# Recognition of GreA by a minibinder

A proline in a loop of GreA, a bacterial transcription elongation factor, offered its nonpolar ring to both helices of a 66-residue minibinder.

Target sequence: MMTEQETMVSQEKFDEMVKELENLKTVRRTEIAKNLEYARSLGDLSENAEYQEARDLQAATEERIRKLEELVKRAKIVTDGKKKDVVGFGSSVVIKKDGGSDMHEYMIVGSEEADMRAHKLSHVSPLGAALMGKRKGDSFTFETPNGKQTYHVEKVA

Starting binder sequence: RRRRPRGPLRRVTVVVPGNDAADPRATKERILRRYPDIDPDELAMAFAFMLPLPDGRMALTFDVPA

Backbone model:
Amino acid sequence: MMTEQETMVSQEKFDEMVKELENLKTVRRTEIAKNLEYARSLGDLSENAEYQEARDLQAATEERIRKLEELVKRAKIVTDGKKKDVVGFGSSVVIKKDGGSDMHEYMIVGSEEADMRAHKLSHVSPLGAALMGKRKGDSFTFETPNGKQTYHVEKVA
Amino acid sequence: RRRRPRGPLRRVTVVVPGNDAADPRATKERILRRYPDIDPDELAMAFAFMLPLPDGRMALTFDVPA
Repeated sequence: MMTEQETMVSQEKFDEMVKELENLKTVRRTEIAKNLEYARSLGDLSENAEYQEARDLQAATEERIRKLEELVKRAKIVTDGKKKDVVGFGSSVVIKKDGGSDMHEYMIVGSEEADMRAHKLSHVSPLGAALMGKRKGDSFTFETPNGKQTYHVEKVA
Repeated sequence: RRRRPRGPLRRVTVVVPGNDAADPRATKERILRRYPDIDPDELAMAFAFMLPLPDGRMALTFDVPA
């Protein structure tokens, strides 16, 4: 699995990453440099904790910049990958537990957008991977901490 | 079933072994021992939402009462 891969993102997420990257490279870098200079001016012995915290923040910021640059360079913008009746990137899917009545709706997204509370499910998570390629009426079983569970795909949009 | 949210929540991420991830039941029991007030449905769904890490481990994210 050690291949260079495109990072699938929505247009909205891509724009967000570019904006964060620009802010980090312009506003945040300058702010950190000022904080380092100020901390140094207070006297090295009495303010070492503030200086060290500013150095740690600088390192974290530069690492975030590196990561964002890599993500932006490898980004593959997927504009609404949902097409008709097959679960894919960008699809909304409704599933129901076998023998249950509760419906659960999820949107299939990339890992950078995944959020369980917002019902955004990564296509590489255990449930997301099981759903990819499914159609309305399909069923599948996967292992949960509470045992094996069968689900039915009720709707794909 | 589980429809009783518990006031303010905070999000916790735990790194779990990805090699066979072989005992989700033991992992669940360990997490419930450390976070006994977790909604059991929330924890079960967290396993379904796990994300692979570059080193082969898995990131398991769930909410606990603040």

That proline was Pro145. The target site also included a largely hydrophobic surface formed by Tyr106, Met116, Leu121, Val124, Pro126, Leu127 and Phe142, along with the charged pair Asp115 and Arg117.

All structures were computed, and every effect came from comparing how predicted interfaces scored, with nothing measured. Each candidate was made from the best design so far, called the parent, and judged against it.

## 1. R11Y/K28V

Binder Arg11 formed a salt bridge with target Asp115, close to the like charge of Arg117, while binder Lys28 lay against target Pro145 and hydrogen-bonded to Asn146. The candidate was inferior by the score, and its pose was uncertain. Loss of either polar interaction could have contributed.

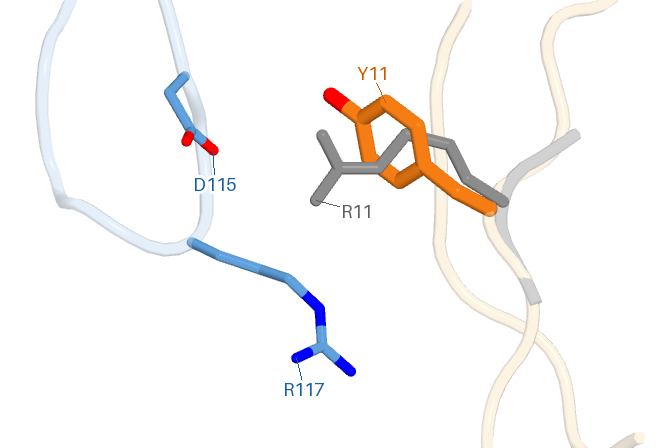
R11Y overlaid on the parent's pose near target Asp115 and Arg117, with the old side chain gray, the new one orange and target residues blue. Only one of the repeated predictions is pictured each time, with dashes for its possible hydrogen bonds; the text follows the consensus of the predictions, so the two can differ.

## 2. K28S/A48V

Binder Lys28, the partner of target Pro145 and Asn146, changed together with Ala48, which touched target Leu127 and Phe142 and shared a backbone hydrogen bond with Leu127. These substitutions were predicted to weaken binding greatly. No reliable pose emerged. Valine's branching may have disturbed the helix, or serine may have been too short to replace lysine.

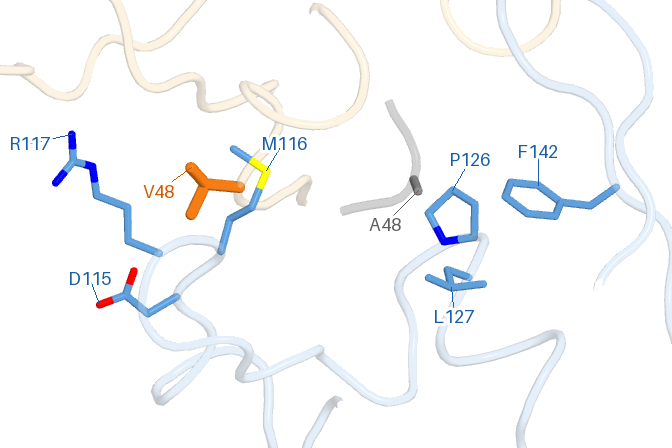
A48V overlaid on the parent's pose near target Pro126, Leu127 and Phe142.

## 3. L51Q

Leu51, in the binder's second strand, only grazed target Ser111 and Ser122. Glutamine was computed to be highly unfavorable, and the binder could not be placed with confidence. Such marginal contacts did not explain the loss, although leucine may have supported the binder's own fold.

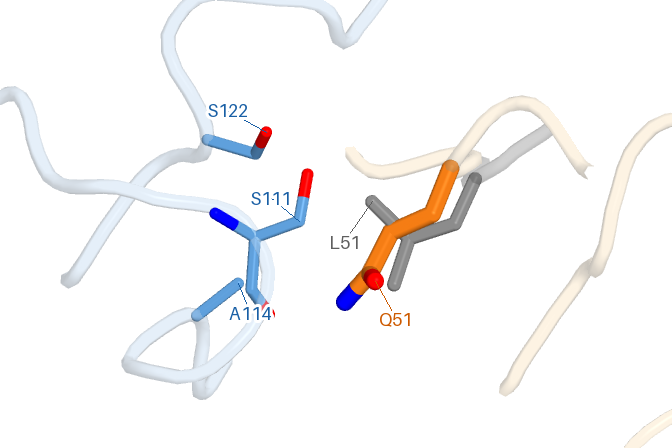
L51Q with target Ser111, Ala114 and Ser122.

## 4. P24V/D63H

Binder Pro24 rested on target Pro145, and binder Asp63 formed a salt bridge with target Arg117. By the score, this candidate was far inferior. Its arrangement on GreA was unresolved. Removing the negative charge was a plausible cause, but could not be separated from the effect of valine.

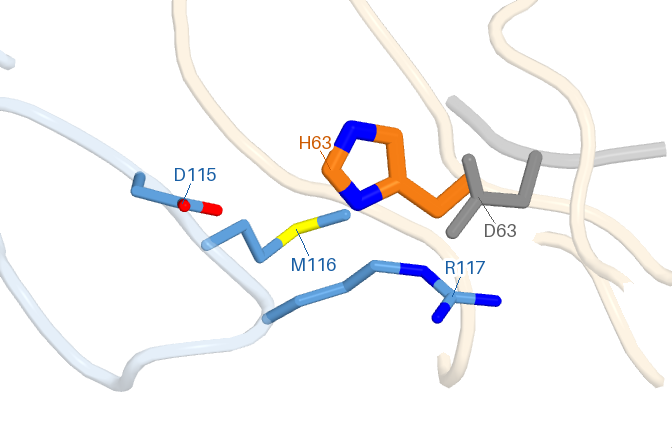
D63H overlaid on the parent's pose near target Asp115, Met116 and Arg117.

## 5. R11H/F49D

Binder Arg11 paired with target Asp115, while binder Phe49 nestled among target Tyr106, Met116 and Leu121. Replacing both was predicted to weaken binding and left the pose in doubt. Aspartate was probably costly to bury among hydrophobic groups, and the mostly neutral histidine may have been a poor substitute for arginine.

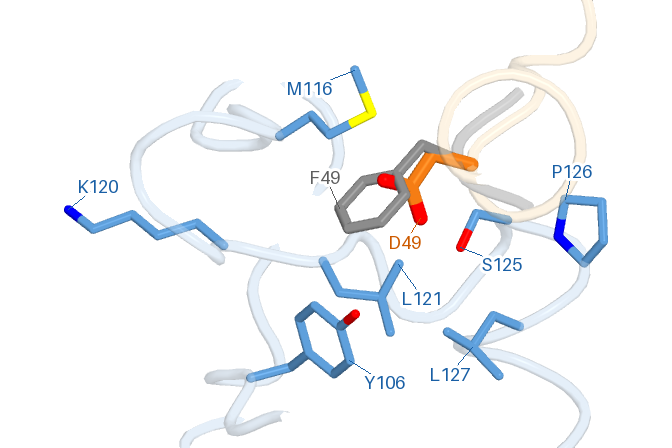
F49D overlaid on the parent's pose near target Tyr106, Met116 and Leu121.

## 6. F47W

Phe47, in the binder's second helix, leaned on target Pro145. Tryptophan was about equivalent by the score and was not retained. Its larger ring reached target Pro126, Thr144 and Pro145 and hydrogen-bonded to the Glu143 backbone, while binder Pro24 and Pro40 also gained contacts.

Losses apparently offset these gains. Binder Lys28 gave up its hydrogen bond, Asp63 its salt bridge, and Ala48 its contact with target Phe142.

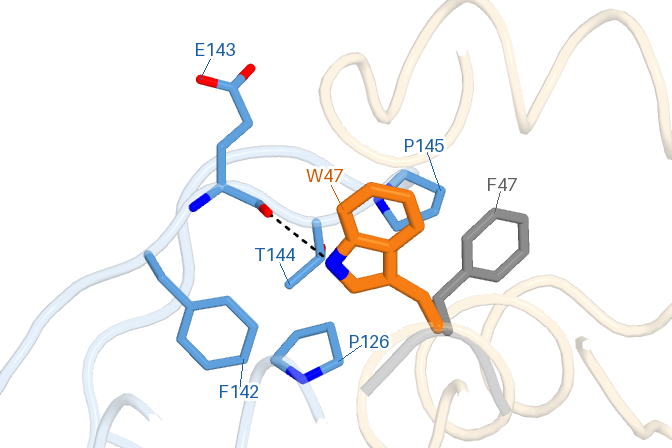
F47W with target Pro126, Glu143, Thr144 and Pro145.

## 7. A46Y/F49R

Binder Ala46 and Phe49 both touched target Met116, and the phenyl ring also met target Tyr106 and Leu121. The pair of substitutions was computed to be strongly unfavorable, yielding no dependable complex. A charge on the hydrophobic patch, crowding by tyrosine, or both may have been responsible.

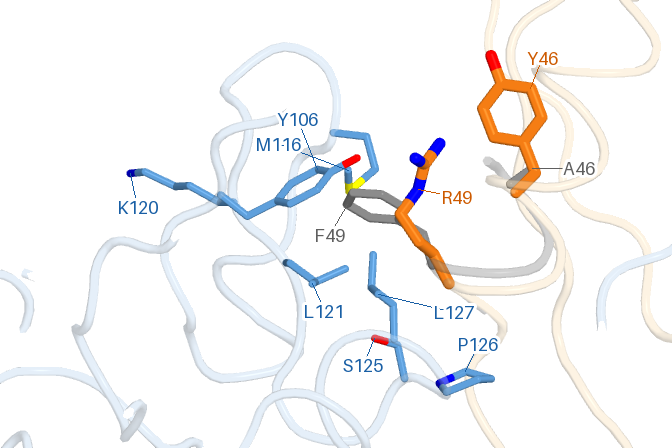
A46Y/F49R with target Tyr106, Met116 and Leu121.

## 8. R25K/A46G

Binder Arg25 made only glancing contact with target Pro145, and binder Ala46 presented its methyl group to target Met116. The changes were predicted to weaken binding sharply, and the pose became uncertain. Glycine removed that methyl and may have loosened the helix, though a cost from lysine was not excluded.

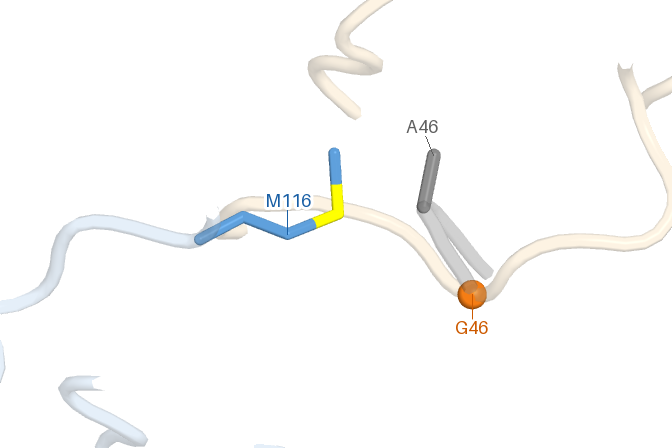
A46G overlaid on the parent's pose beside target Met116.

## 9. P24L

Pro24, in the binder's first helix, contacted only Pro145 of the target. Leucine was far superior by the score, and this candidate became the parent. The new side chain lay along target Glu143, Thr144 and Pro145. Elsewhere, binder Ala21, Leu51 and Met58 gained packing against target Glu143, Ser111 and Pro126, respectively. Leucine's longer reach probably covered the loop better and helped the rest of the binder settle.

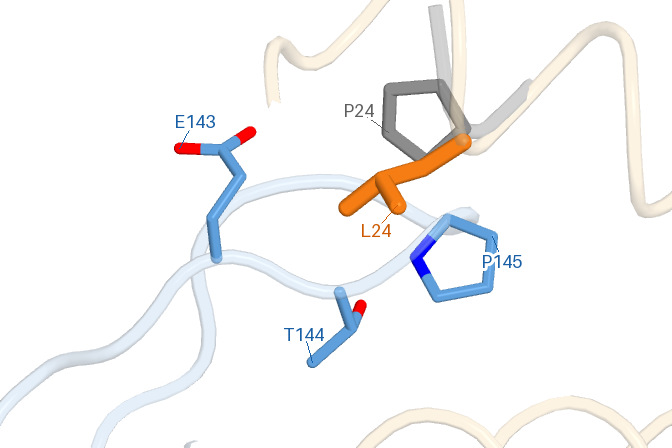
P24L with target Glu143, Thr144 and Pro145.

## 10. V15T/A44T

Binder Val15 had no persistent target contact, and Ala44 merely brushed target Pro145 and Asn146. The two threonines were computed to be favorable and were carried forward. Binder Thr44 pressed against target Pro145 and hydrogen-bonded to Asn146, whereas Thr15 found no steady partner. A methyl and a hydroxyl plausibly suited this partly polar loop, although neither substitution was tested alone.

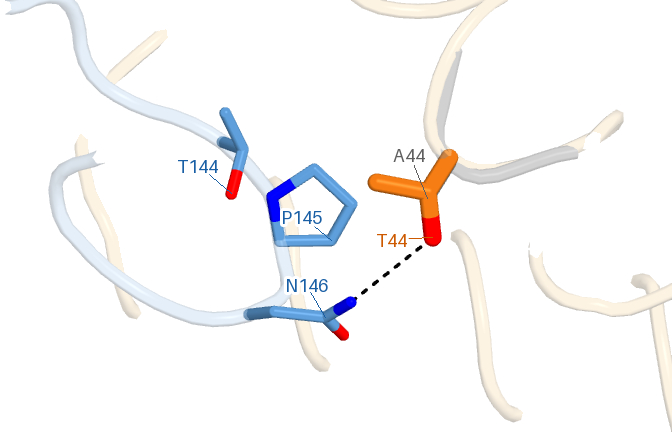
A44T near target Thr144, Pro145 and Asn146, with the earlier binder overlaid on the new pose.

## 11. M45L

Met45, in the binder's second helix, lay against target Tyr106. Leucine was predicted to weaken binding severely. No trustworthy pose was available to show why, but a branched side chain may have fitted poorly where slender, flexible methionine could adapt.

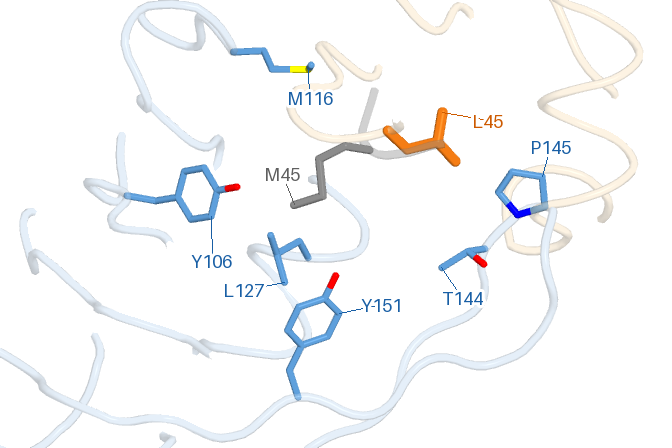
M45L overlaid on the parent's pose near target Tyr106, Met116 and Tyr151.

## 12. F49I/P52F

Binder Phe49 occupied the target patch of Tyr106, Met116 and Leu121, while binder Pro52 met target Val124. The resulting candidate was far inferior by the score and lacked a well-defined pose. Both replacements were hydrophobic, which suggested that shape or backbone geometry mattered at one or both positions.

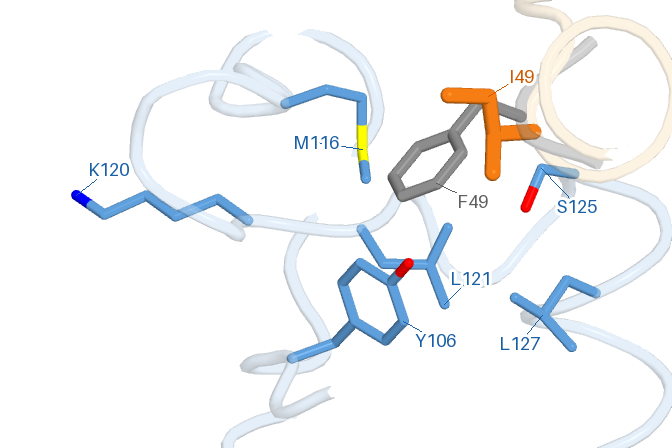
F49I with target Tyr106, Met116 and Leu121.

## 13. R11K/A46L

In the parent, Arg11 bridged to target Asp115 and Ala46 touched target Met116. This combination was computed to be unfavorable. Lysine kept the charge but made no steady contact, while leucine still met target Met116. Binder Thr44 also lost its contacts with target Pro145 and Asn146. Lysine's shorter reach or displacement by the bulkier leucine could have accounted for the decline.

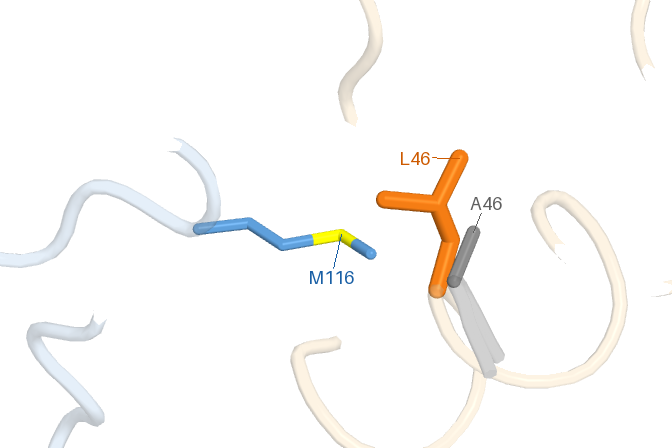
A46L with target Met116.

## 14. D20T/M58W

Asp20, in a binder loop, had no regular target partner, and Met58, in the third strand, rested on target Pro126. Together the substitutions were predicted to strengthen binding, and both entered the parent. Binder Trp58 remained on target Pro126, while Thr20 lightly touched target Glu143. Aromatic faces pack well against proline rings, which offered a likely explanation, but removing the aspartate's charge near a target glutamate may also have helped.

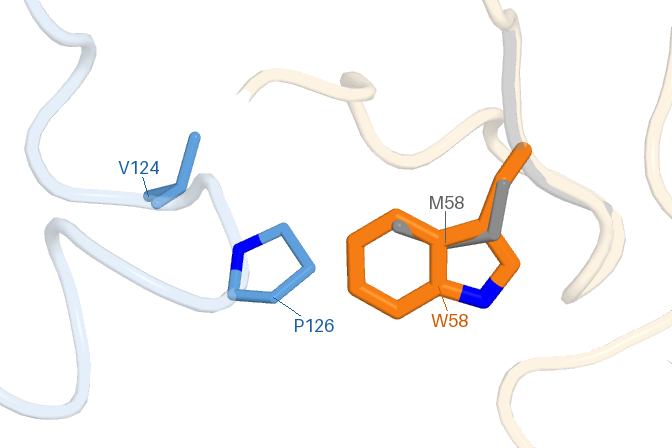
M58W with target Val124 and Pro126.

## 15. A48W/D63Q

Binder Ala48 hydrogen-bonded through its backbone to target Ser125 and Leu127 and touched Leu127 and Phe142. Binder Asp63 paired with target Arg117. The candidate proved inferior by the score. Tryptophan preserved alanine's contacts and added target Tyr151, but glutamine scarcely reached Arg117, and binder Arg11 lost its bridge to target Asp115. The lost ion pairs may have outweighed the added packing.

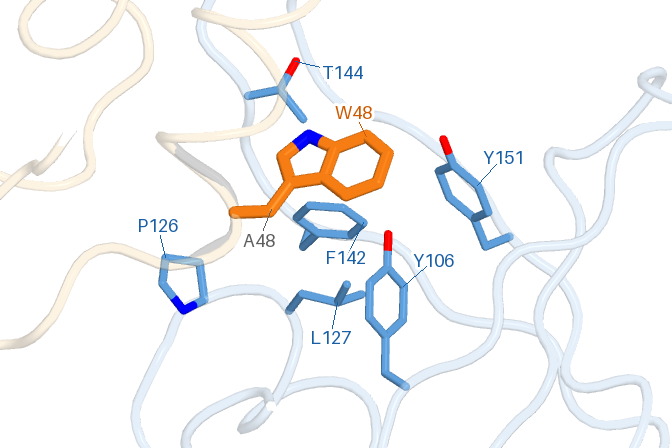
A48W with target Leu127, Phe142 and Tyr151.

## 16. M45Y/M50I

In this parent, Met45 contacted target Met116, and Met50 contacted target Pro126. Their replacement was computed to be very unfavorable. Tyrosine touched target Tyr106 and Met116, and isoleucine stayed on Pro126, but binder Ala48 lost its backbone hydrogen bond to target Ser125. The less adaptable side chains may have shifted this segment, though the contacts only partly explained so large an effect.

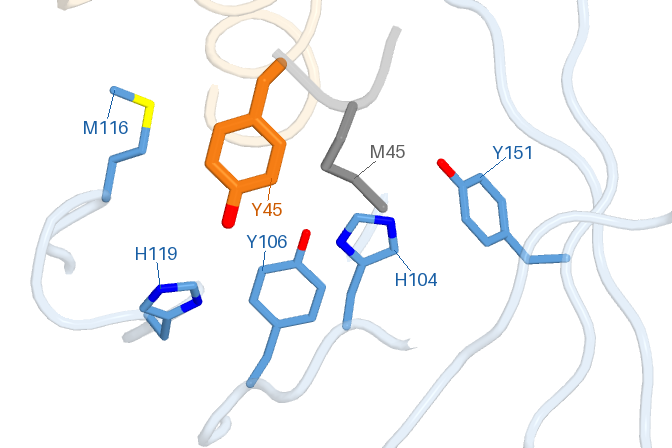
M45Y with target His104, Tyr106 and Met116.

## 17. L24G

Binder Leu24 spanned target Glu143, Thr144 and Pro145. Removing its side chain was predicted to weaken binding. Glycine hardly touched target Pro145, and binder Thr44 lost its packing on the same ring, supporting the inference that leucine's bulk helped seat the binder on this loop.

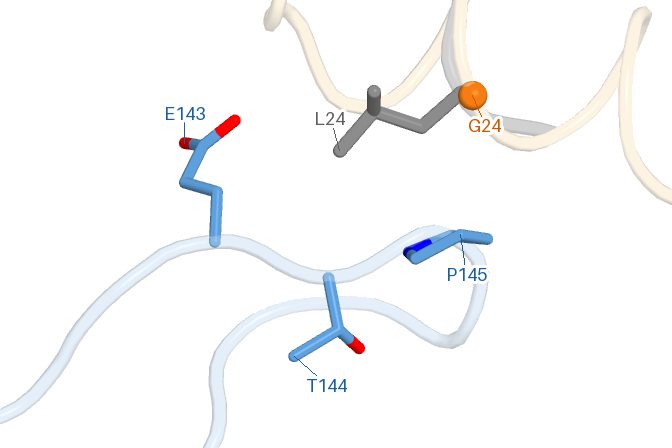
L24G with target Glu143, Thr144 and Pro145.

## 18. P40E

Pro40, in the binder's second helix, made no lasting contact with GreA. Glutamate was computed to be about neutral, so the parent was kept. The new residue also lacked a steady partner, which probably explained the tolerance.

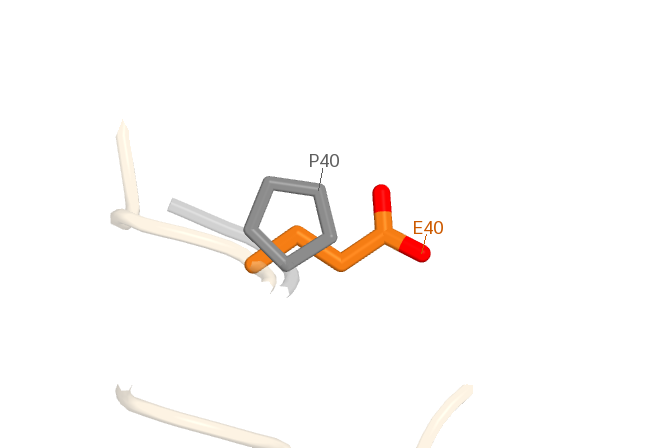
P40E, with no target residue near enough to be drawn.

## The preferred design

Candidate 14 was the best overall. It carried V15T/D20T/P24L/A44T/M58W and was far superior to the starting binder by the score, with a confidently predicted interface.

Final binder sequence: RRRRPRGPLRRVTVTVPGNTAADLRATKERILRRYPDIDPDELTMAFAFMLPLPDGRWALTFDVPA

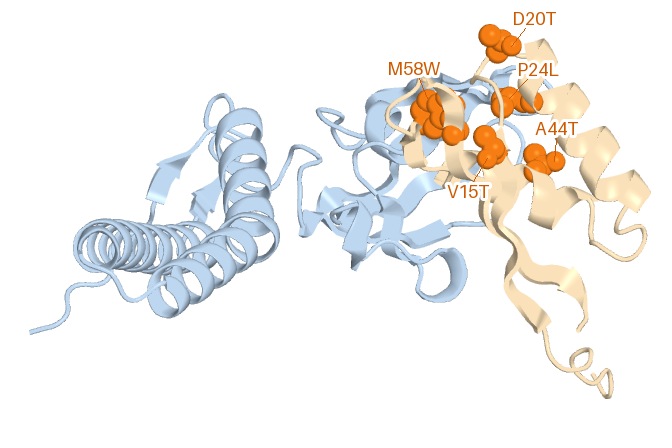
The final complex, with the target pale blue, the binder pale orange and side chains that differ from the start as orange spheres.

The predictions favored close coverage of two target prolines. Around Pro145, the binder was best served by leucine at position 24, the only gain traced to a single substitution, together with Lys28, Thr44 and an aromatic ring at 47. Target Pro126 was covered by binder Met50 and Trp58. The evidence for Thr44 and Trp58 came from paired substitutions.

On the remaining hydrophobic surface, the preferred binder placed flexible Met45 on target Met116 and aromatic Phe49 among target Tyr106, Met116 and Leu121. A small alanine at binder position 48 sufficed for packing and for backbone hydrogen bonds to target Ser125 and Leu127. Binder Leu51 and Pro52 met target Ser111 and Val124, while binder Arg11 and Asp63 complemented the charges of target Asp115 and Arg117.

The predictions argued against glycine at binder position 24, leucine at 45 and glutamine at 51. Less directly, paired changes cautioned against replacing Phe49 with a charged or branched residue, resizing Ala46 or Ala48, or giving up the salt bridges. Added bulk was not favored when it came at the expense of existing hydrogen bonds and ion pairs.